Designing a minibinder against a Bacillaceae N-formylglutamate amidohydrolase

The surface that the binder covers on this N-formylglutamate amidohydrolase combines exposed hydrophobic side chains, charged residues and several loops. The starting design, 64 residues long, meets it with two helices and a loop rich in aspartate.

Target sequence: MNFNLWEKTFIEESFQGNQEGFHYIEGDLPILLSAPHSVTQQRNGKEKQGEFLTGPMVMHLQRQLNCHAIFKTKNLMDDANYNPKSTYRNFIKKIVNEHSINFLLDLHIMAPSRPYNIDLGTGRGKNIRHSQGPKIVNHIQKTLLAQGIHDVLIDHIFTAGYPHTVSADVSKSCNIFCLQIEMNWKLLENPSDSLYFKKILTALEIIIHYLASMEDYI

Starting binder sequence: MTALEYYYAIKLREIGATESEIKVLLKIINILFRSFSSDDDDDDDSDDFDVAVELLLDAVAASK

This is the structural model for those sequences.
Amino acid sequence: MNFNLWEKTFIEESFQGNQEGFHYIEGDLPILLSAPHSVTQQRNGKEKQGEFLTGPMVMHLQRQLNCHAIFKTKNLMDDANYNPKSTYRNFIKKIVNEHSINFLLDLHIMAPSRPYNIDLGTGRGKNIRHSQGPKIVNHIQKTLLAQGIHDVLIDHIFTAGYPHTVSADVSKSCNIFCLQIEMNWKLLENPSDSLYFKKILTALEIIIHYLASMEDYI
Amino acid sequence: MTALEYYYAIKLREIGATESEIKVLLKIINILFRSFSSDDDDDDDSDDFDVAVELLLDAVAASK
């Protein structure tokens, strides 16, 4: 559980078997966690730093709960949340169908200057493709609040509305519930010393268990 | 050292910054990261920080 040590592997791009530029870890819950910006990416010819700790968080949650996980492991001069064509998103669509995945949570970071803690991107309702989609999003928001994470907004700035986002692309193609979760860097900056980092992880564990229980009604 | 500081320490060493320069430059980068935001990027944060850091790294490289 040394998250900063795990992050060094993402920063250095030192994963074994790194030719495709992403790793998938199979689970046994109908939930996929995604970190498309876990490494350096390139957008419009410009390099952009990774969204630090999103990769280690996805790996940790997969180990704890045995959900599915996918994360970028190498910068192939690409952006899995922006490019019109993405091998990362195509692979997600394949495993969603192969493993009957009903929920995708896409983890991202927003700048510490943002005056709120979490933005839940639903594509203004379009990406949360489940008969109880809005109810599920409200429960996720309440779970975060119950764990002490305040100022959780829905579709405030980061809606995941553009077709090239992981959430929009996968929800449209696979007709499943997809939610983009933008976390303020202030919450993640010191993973060893921050109660907020532990609060976020606990909240995400509770959320994943909740989503797994929703599977029983479908 | 934060993951942000680790990432930029590597970049600064690659362009020839000394360890004493890196200590100062990482403080500047932390200030830039906390200061710059965008209200315009619907799915990701803005380029303002990225532009500011690129200019800083270019200036350091030019001073070697």

All structures and outcomes here are computed rather than measured, with each change judged by how a predictive model rates the interface. Every design is made from the running best, initially the starting binder, and compared with it.

1. Binder Ala3 changes to Glu and Lys11 to Ala in the first helix, with Asp41 to Leu and Asp44 to Glu in the loop. This design is expected to be a much weaker binder. Ala3 had rested against target Phe52, and Lys11 had formed a salt bridge with target Glu47. Placing a charge beside the ring or deleting the bridge could be costly, but the new complex is too uncertain to interpret.

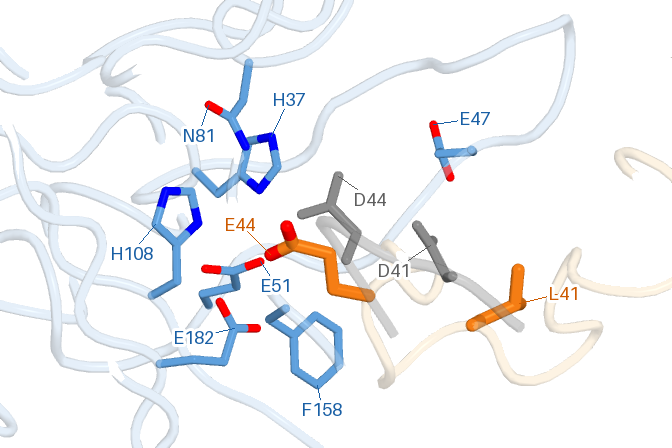
Asp44 to Glu and Asp41 to Leu near target His37, Glu51 and Phe158, with old side chains gray, new ones orange and target residues blue. In every panel, a dashed line is a polar contact in that particular model; the discussion ignores those that don't recur across predictions.

2. Two loop changes, Ser37 to Leu and Asp41 to Glu, give a binder expected to be about as strong as before. Leu37 lies against target Arg114, which serine only grazed, while position 41 stays at the margin of the interface. The added packing brings no evident benefit, and neither change is kept.

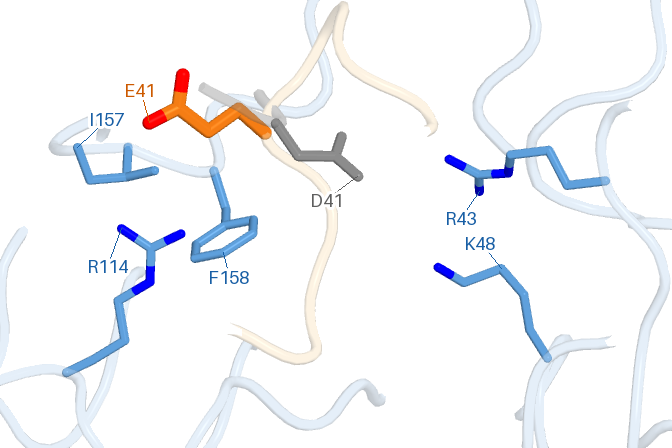
Asp41 to Glu, with target Arg114, Ile157 and Phe158.

3. With Tyr7 to Gln in the first helix and Asp43 to Pro in the loop, a much weaker binder is expected. Tyr7 had packed against target Ile11, Gln49 and Phe52. Glutamine still reaches all three, hydrogen bonding to Gln49, but lacks a broad aromatic face. The missing ring may explain the loss, although proline could also restrict the loop.

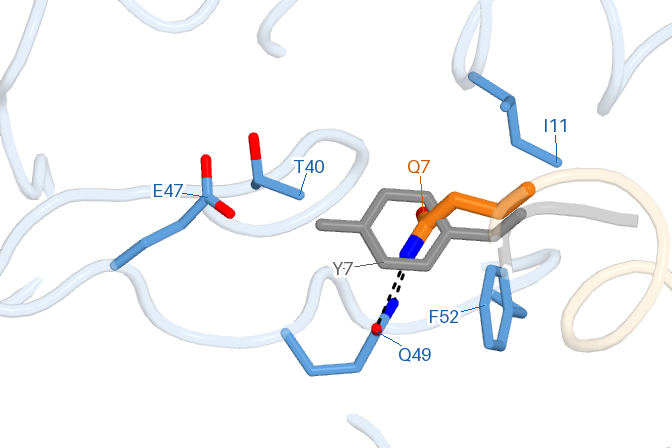
Tyr7 to Gln, with target Ile11, Gln49 and Phe52.

4. Changing Arg34 to Tyr in the second helix and Asp39 to Ser in the loop is expected to make a stronger binder. Arg34 had formed a salt bridge with target Glu189; tyrosine hydrogen bonds to that residue and also packs against target Pro112 and Lys186. Ser39 trades a salt bridge with target Arg114 for a hydrogen bond through its own backbone. A ring with a polar tip plausibly suits the mixed surface at position 34, though either change may contribute. This becomes the running best.

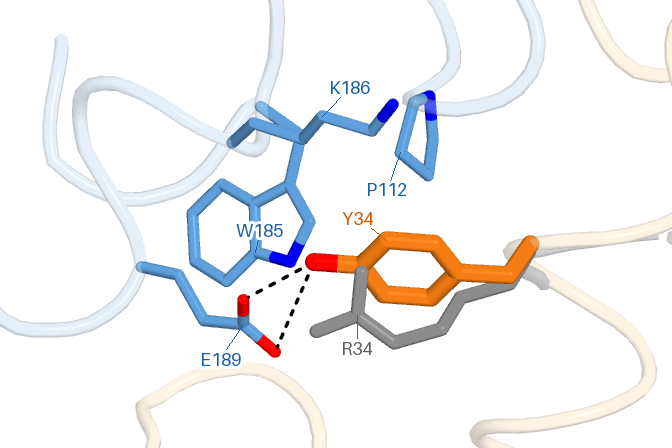
Arg34 to Tyr, with target Pro112, Trp185, Lys186 and Glu189.

5. The first helix takes Ala3 to Tyr, Leu4 to Pro and Tyr7 to Lys, and the loop takes Asp45 to Ala. The expected result is a much weaker binder. Tyr3 touches more of the target, but Lys7 loses target Phe52 and Ala45 loses a salt bridge to target Arg114. Proline, lacking a backbone amide hydrogen, may also disturb the helix.

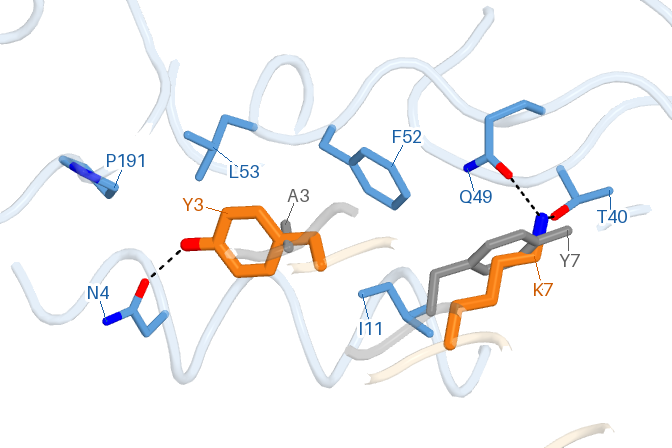
Ala3 to Tyr and Tyr7 to Lys, with target Asn4, Ile11, Gln49 and Phe52.

6. After Tyr6 to Asn in the first helix and Phe36 to Ser in the loop, expected binding is essentially unchanged. Asn6 gives up most of the packing against target Lys8 and Ile11 and a hydrogen bond to target Glu12, while the Ser36 backbone gains a bond to target Ser113. These effects may cancel, or both may be small. Design 4 remains the running best.

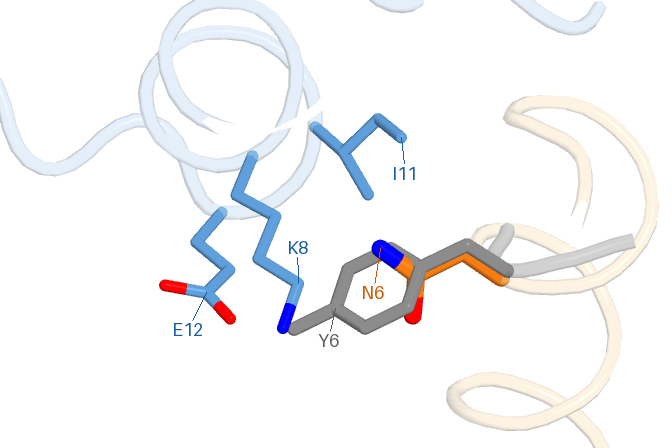
Tyr6 to Asn, with target Lys8, Ile11 and Glu12.

7. This design combines Leu4 to Arg in the first helix, Ser37 to Arg and Asp45 to Glu in the loop, and Phe49 to Glu in the third helix. It is expected to be a weaker binder. Glu45 keeps the charge of aspartate yet loses its bonds to target Ala111 and Arg114. Arg4 brings a charge against target Phe52 and Trp185, which may suit leucine better. No single cause can be separated.

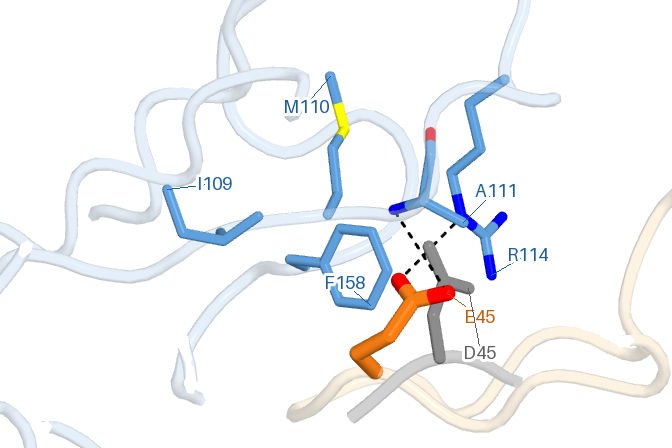
Asp45 to Glu, with target Ala111, Arg114 and Phe158.

8. Asp42 to Glu and Asp45 to Leu, both in the loop, are expected to yield a stronger binder. Asp42 had contacted target Thr159 and Tyr162. One methylene longer, glutamate keeps both, adds packing against target Phe158 and hydrogen bonds to the target backbone at Thr159 and Ala160. Leu45 leaves its old partners for target Arg43 and Lys48. The extra reach at position 42 is a plausible cause, and both changes enter the running best.

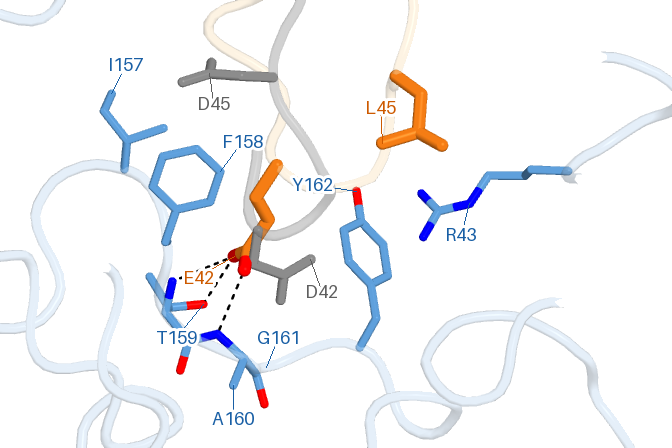
Asp42 to Glu and Asp45 to Leu, with target Arg43, Phe158, Thr159, Ala160 and Tyr162.

9. Tyr8 changes to Glu in the first helix and Tyr34 to Arg in the second. A much weaker binder is expected. Glu8 loses the hydrogen bond and most of the packing with target Gln49. Arg34 recovers its salt bridge to target Glu189 but no longer covers target Pro112 and Trp185. Together with design 4, this suggests that charge pairing is a poor substitute for the ring.

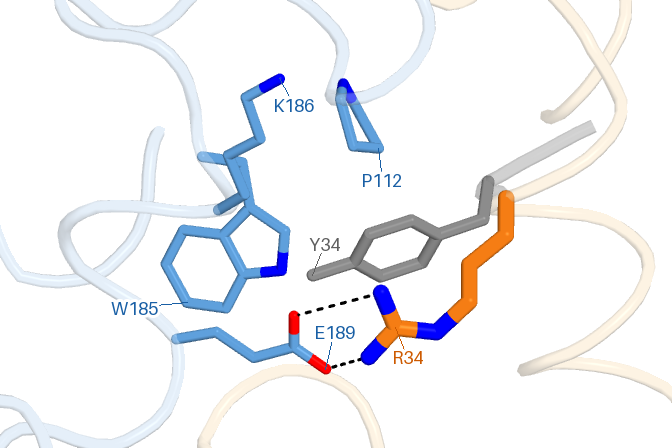
Tyr34 to Arg, with target Pro112, Trp185 and Glu189.

10. Pairing Tyr7 to Asn in the first helix with Asp43 to Ile in the loop is expected to produce a much weaker binder. The short asparagine loses target Gln49. Asp43 had hydrogen bonded to target His164 and lain against target Tyr82 and Tyr162, whereas Ile43 makes only a backbone bond to target Arg114. Either loss could matter.

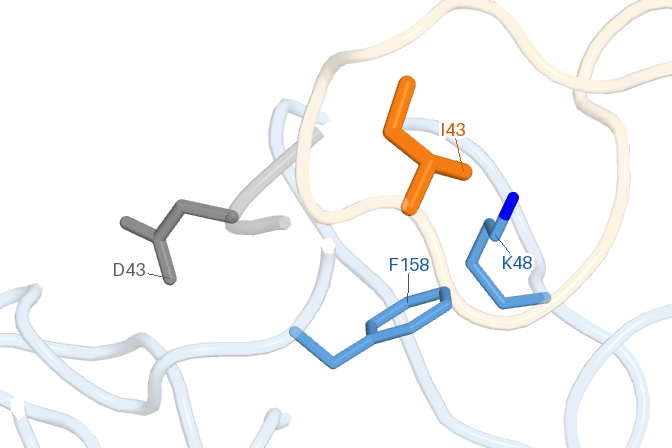
Asp43 to Ile, with target Lys48 and Phe158 and the old binder laid onto the new pose.

11. Phe33 to Trp in the second helix accompanies Phe36 to Leu, Ser37 to Pro and Leu45 to Asp in the loop. The design is expected to be a stronger binder. Trp33 keeps the packing against target Pro112 and Trp185 and extends it to target Ala111. Leu36 retains a backbone bond to target Ser113, while Pro37 and Asp45 make little contact. The larger ring may fill its site better, and proline may steady the loop, but neither is tested alone. All four changes are carried forward.

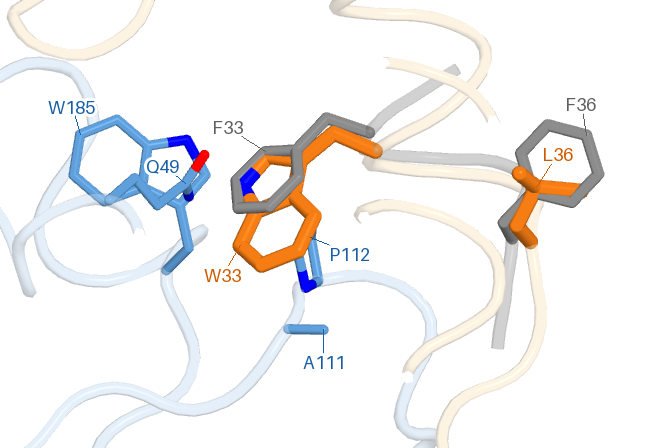
Phe33 to Trp and Phe36 to Leu, with target Ala111, Pro112 and Trp185.

12. With Thr2 to Phe at the binder's amino end and Pro37 to Ser in the loop, the binder is expected to be weaker. Thr2 had skimmed target Trp185, Glu189 and Asn190; phenylalanine settles against target Asn4 and Lys8 instead. Position 37 still only brushes target Ser113. These contacts do not explain the decline.

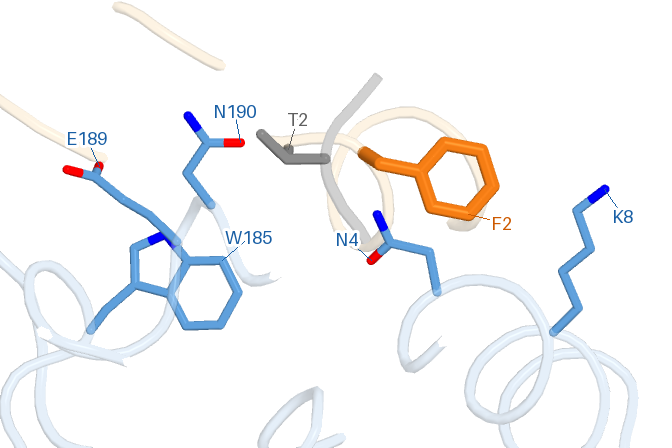
Thr2 to Phe, with target Asn4, Lys8, Trp185 and Glu189.

13. Ile10 to Gln in the first helix and Leu36 to Tyr in the loop are expected to make a weaker binder. Position 10 remains peripheral, and Tyr36 keeps the backbone bond to target Ser113. However, the binder shifts, and its Ser39, Asp40 and Glu42 lose contacts with target Arg114, Ile157 and Phe158, respectively. The cost may therefore be indirect.

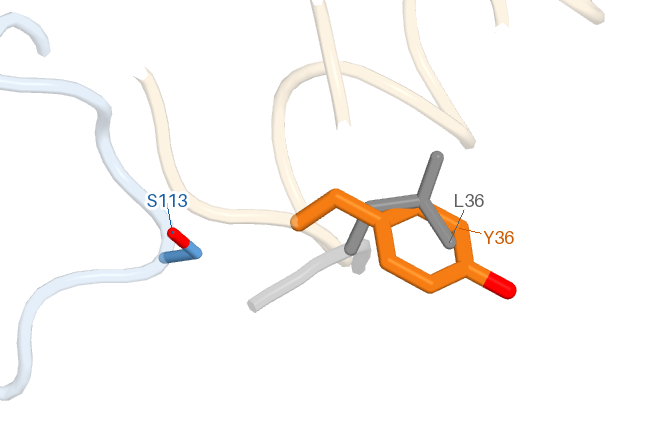
Leu36 to Tyr, with target Ser113.

14. The loop takes Ser38 to Gly and Asp41 to Ser, and a weaker binder is expected. Gly38 loses packing against target Arg114. Ser41 exchanges a hydrogen bond to target Tyr162 for bonds to target Arg43 and Glu182, while binder Glu42 loses a bond to target Thr159. The new bonds apparently do not repay the disturbance along the loop.

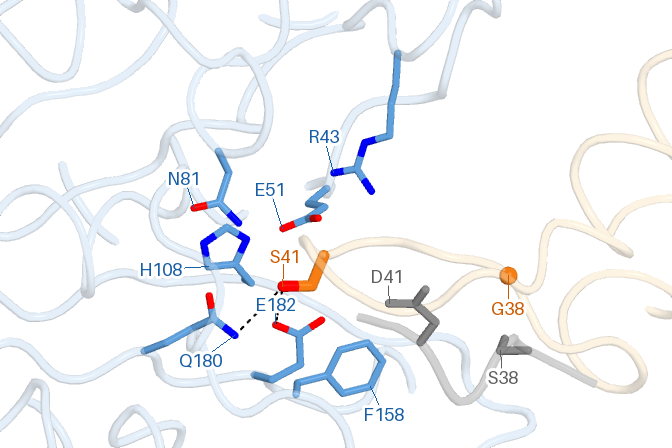
Asp41 to Ser and Ser38 to Gly, with target Arg43 and Glu182 and the old binder laid onto the new pose.

15. Within the first helix, Ala3 changes to Val and Tyr7 to Met. This is expected to be a weaker binder. Val3 adds target Asn4, Glu7 and Trp185 to its contacts, and Met7 retains target Ile11, Gln49 and Phe52. A flexible chain may fit those partners less well than a flat ring, or valine, which favors helices less than alanine, may be responsible.

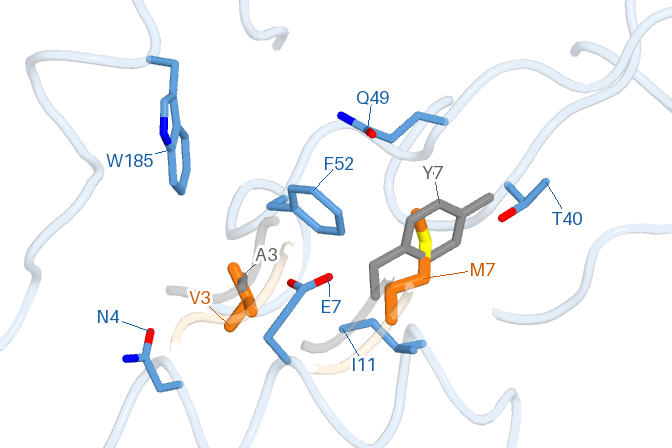
Ala3 to Val and Tyr7 to Met, with target Ile11, Gln49, Phe52 and Trp185.

16. Thr2 to Leu at the amino end and Tyr7 to Gln in the first helix give what is expected to be a much weaker binder. Leu2 moves against target Asn4, and Gln7 meets the same partners as tyrosine without its ring. Since design 3 shares both this glutamine and the outcome, position 7 is the likelier cause.

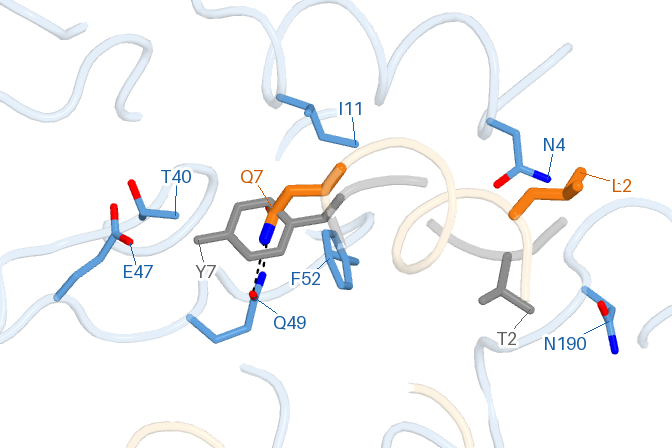
Tyr7 to Gln and Thr2 to Leu, with target Asn4, Ile11, Gln49 and Phe52.

17. Changing Thr2 to Arg at the amino end and Asp41 to Leu in the loop is expected to leave a much weaker binder. Arg2 gains a salt bridge to target Glu189, but leucine cannot keep the hydrogen bond to target Tyr162. Binder Ser39 and Asp40 also lose contacts with target Arg114 and Ile157, so the loop's rearrangement may outweigh the new bridge.

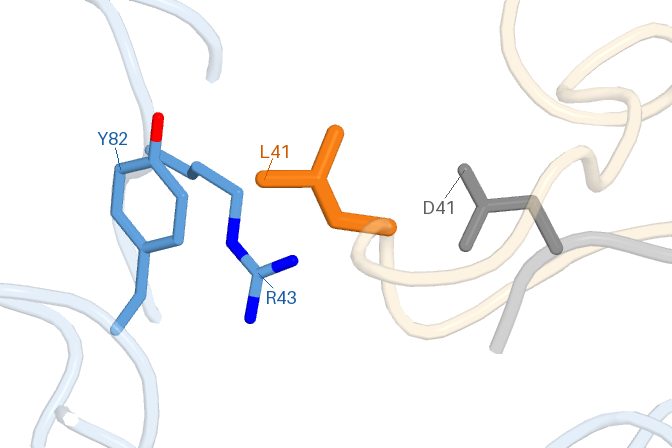
Asp41 to Leu, with target Arg43 and Tyr82 and the old binder laid onto the new pose.

18. The helices receive Tyr6 to Glu, Tyr7 to Trp and Tyr34 to Leu, and the loop Leu36 to Val. A much weaker binder is expected. Glu6 forms a salt bridge with target Lys8, but neither it nor Trp7 packs against target Ile11 as the tyrosines did. Leu34 keeps only target Pro112, and Val36 preserves its backbone bond. Lost tyrosine packing on both helices is a reasonable explanation.

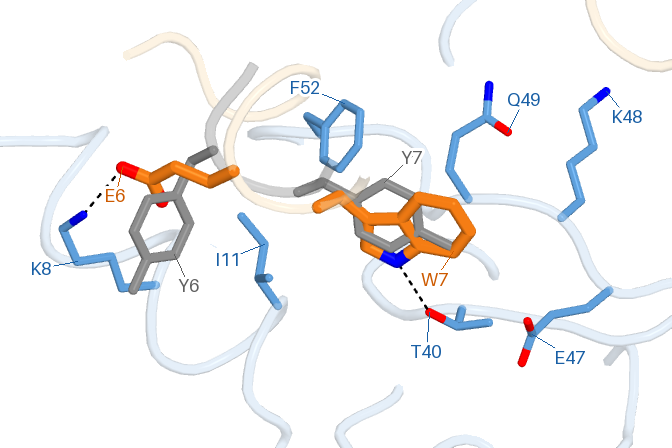
Tyr7 to Trp and Tyr6 to Glu, with target Lys8, Ile11, Thr40 and Phe52.

Design 11 is the best overall and is expected to be a much stronger binder than the start, with a confidently predicted interface. It carries Phe33 to Trp, Arg34 to Tyr, Phe36 to Leu, Ser37 to Pro, Asp39 to Ser and Asp42 to Glu.

Final binder sequence: MTALEYYYAIKLREIGATESEIKVLLKIINILWYSLPSSDDEDDDSDDFDVAVELLLDAVAASK

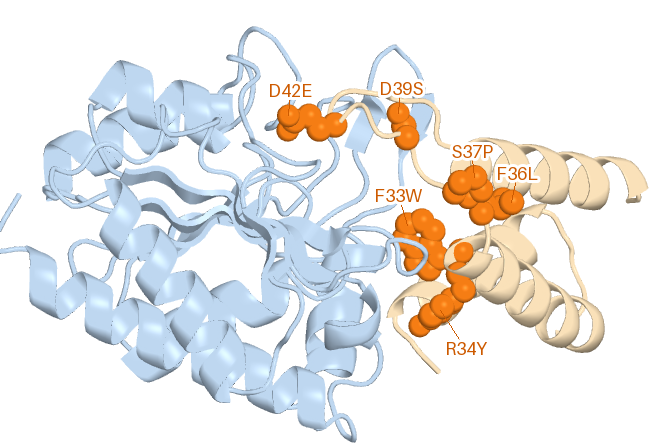
The final complex, with the target pale blue, the binder pale orange and side chains that differ from the start as orange spheres.

Against this target, the predictions favor aromatic side chains on the first two helices. Binder Tyr7 covers target Ile11, Gln49 and Phe52, supported by nonpolar Ala3 and Leu4, by Tyr8 at target Gln49 and by Lys11 at target Glu47. On the second helix, they favor tryptophan at 33 and tyrosine at 34 over target Pro112 and Trp185, with the tyrosine also bonding to target Glu189.

In the loop, they favor glutamate at 42, long enough to reach the target backbone at Thr159 and Ala160, flanked by aspartates that hydrogen bond to target Tyr162 and His164. They disfavor replacing binder Tyr7, trading the ring at 34 for a salt bridge, and adding contacts at the expense of the loop's existing bonds. Because changes always come in groups, each of these preferences remains an inference.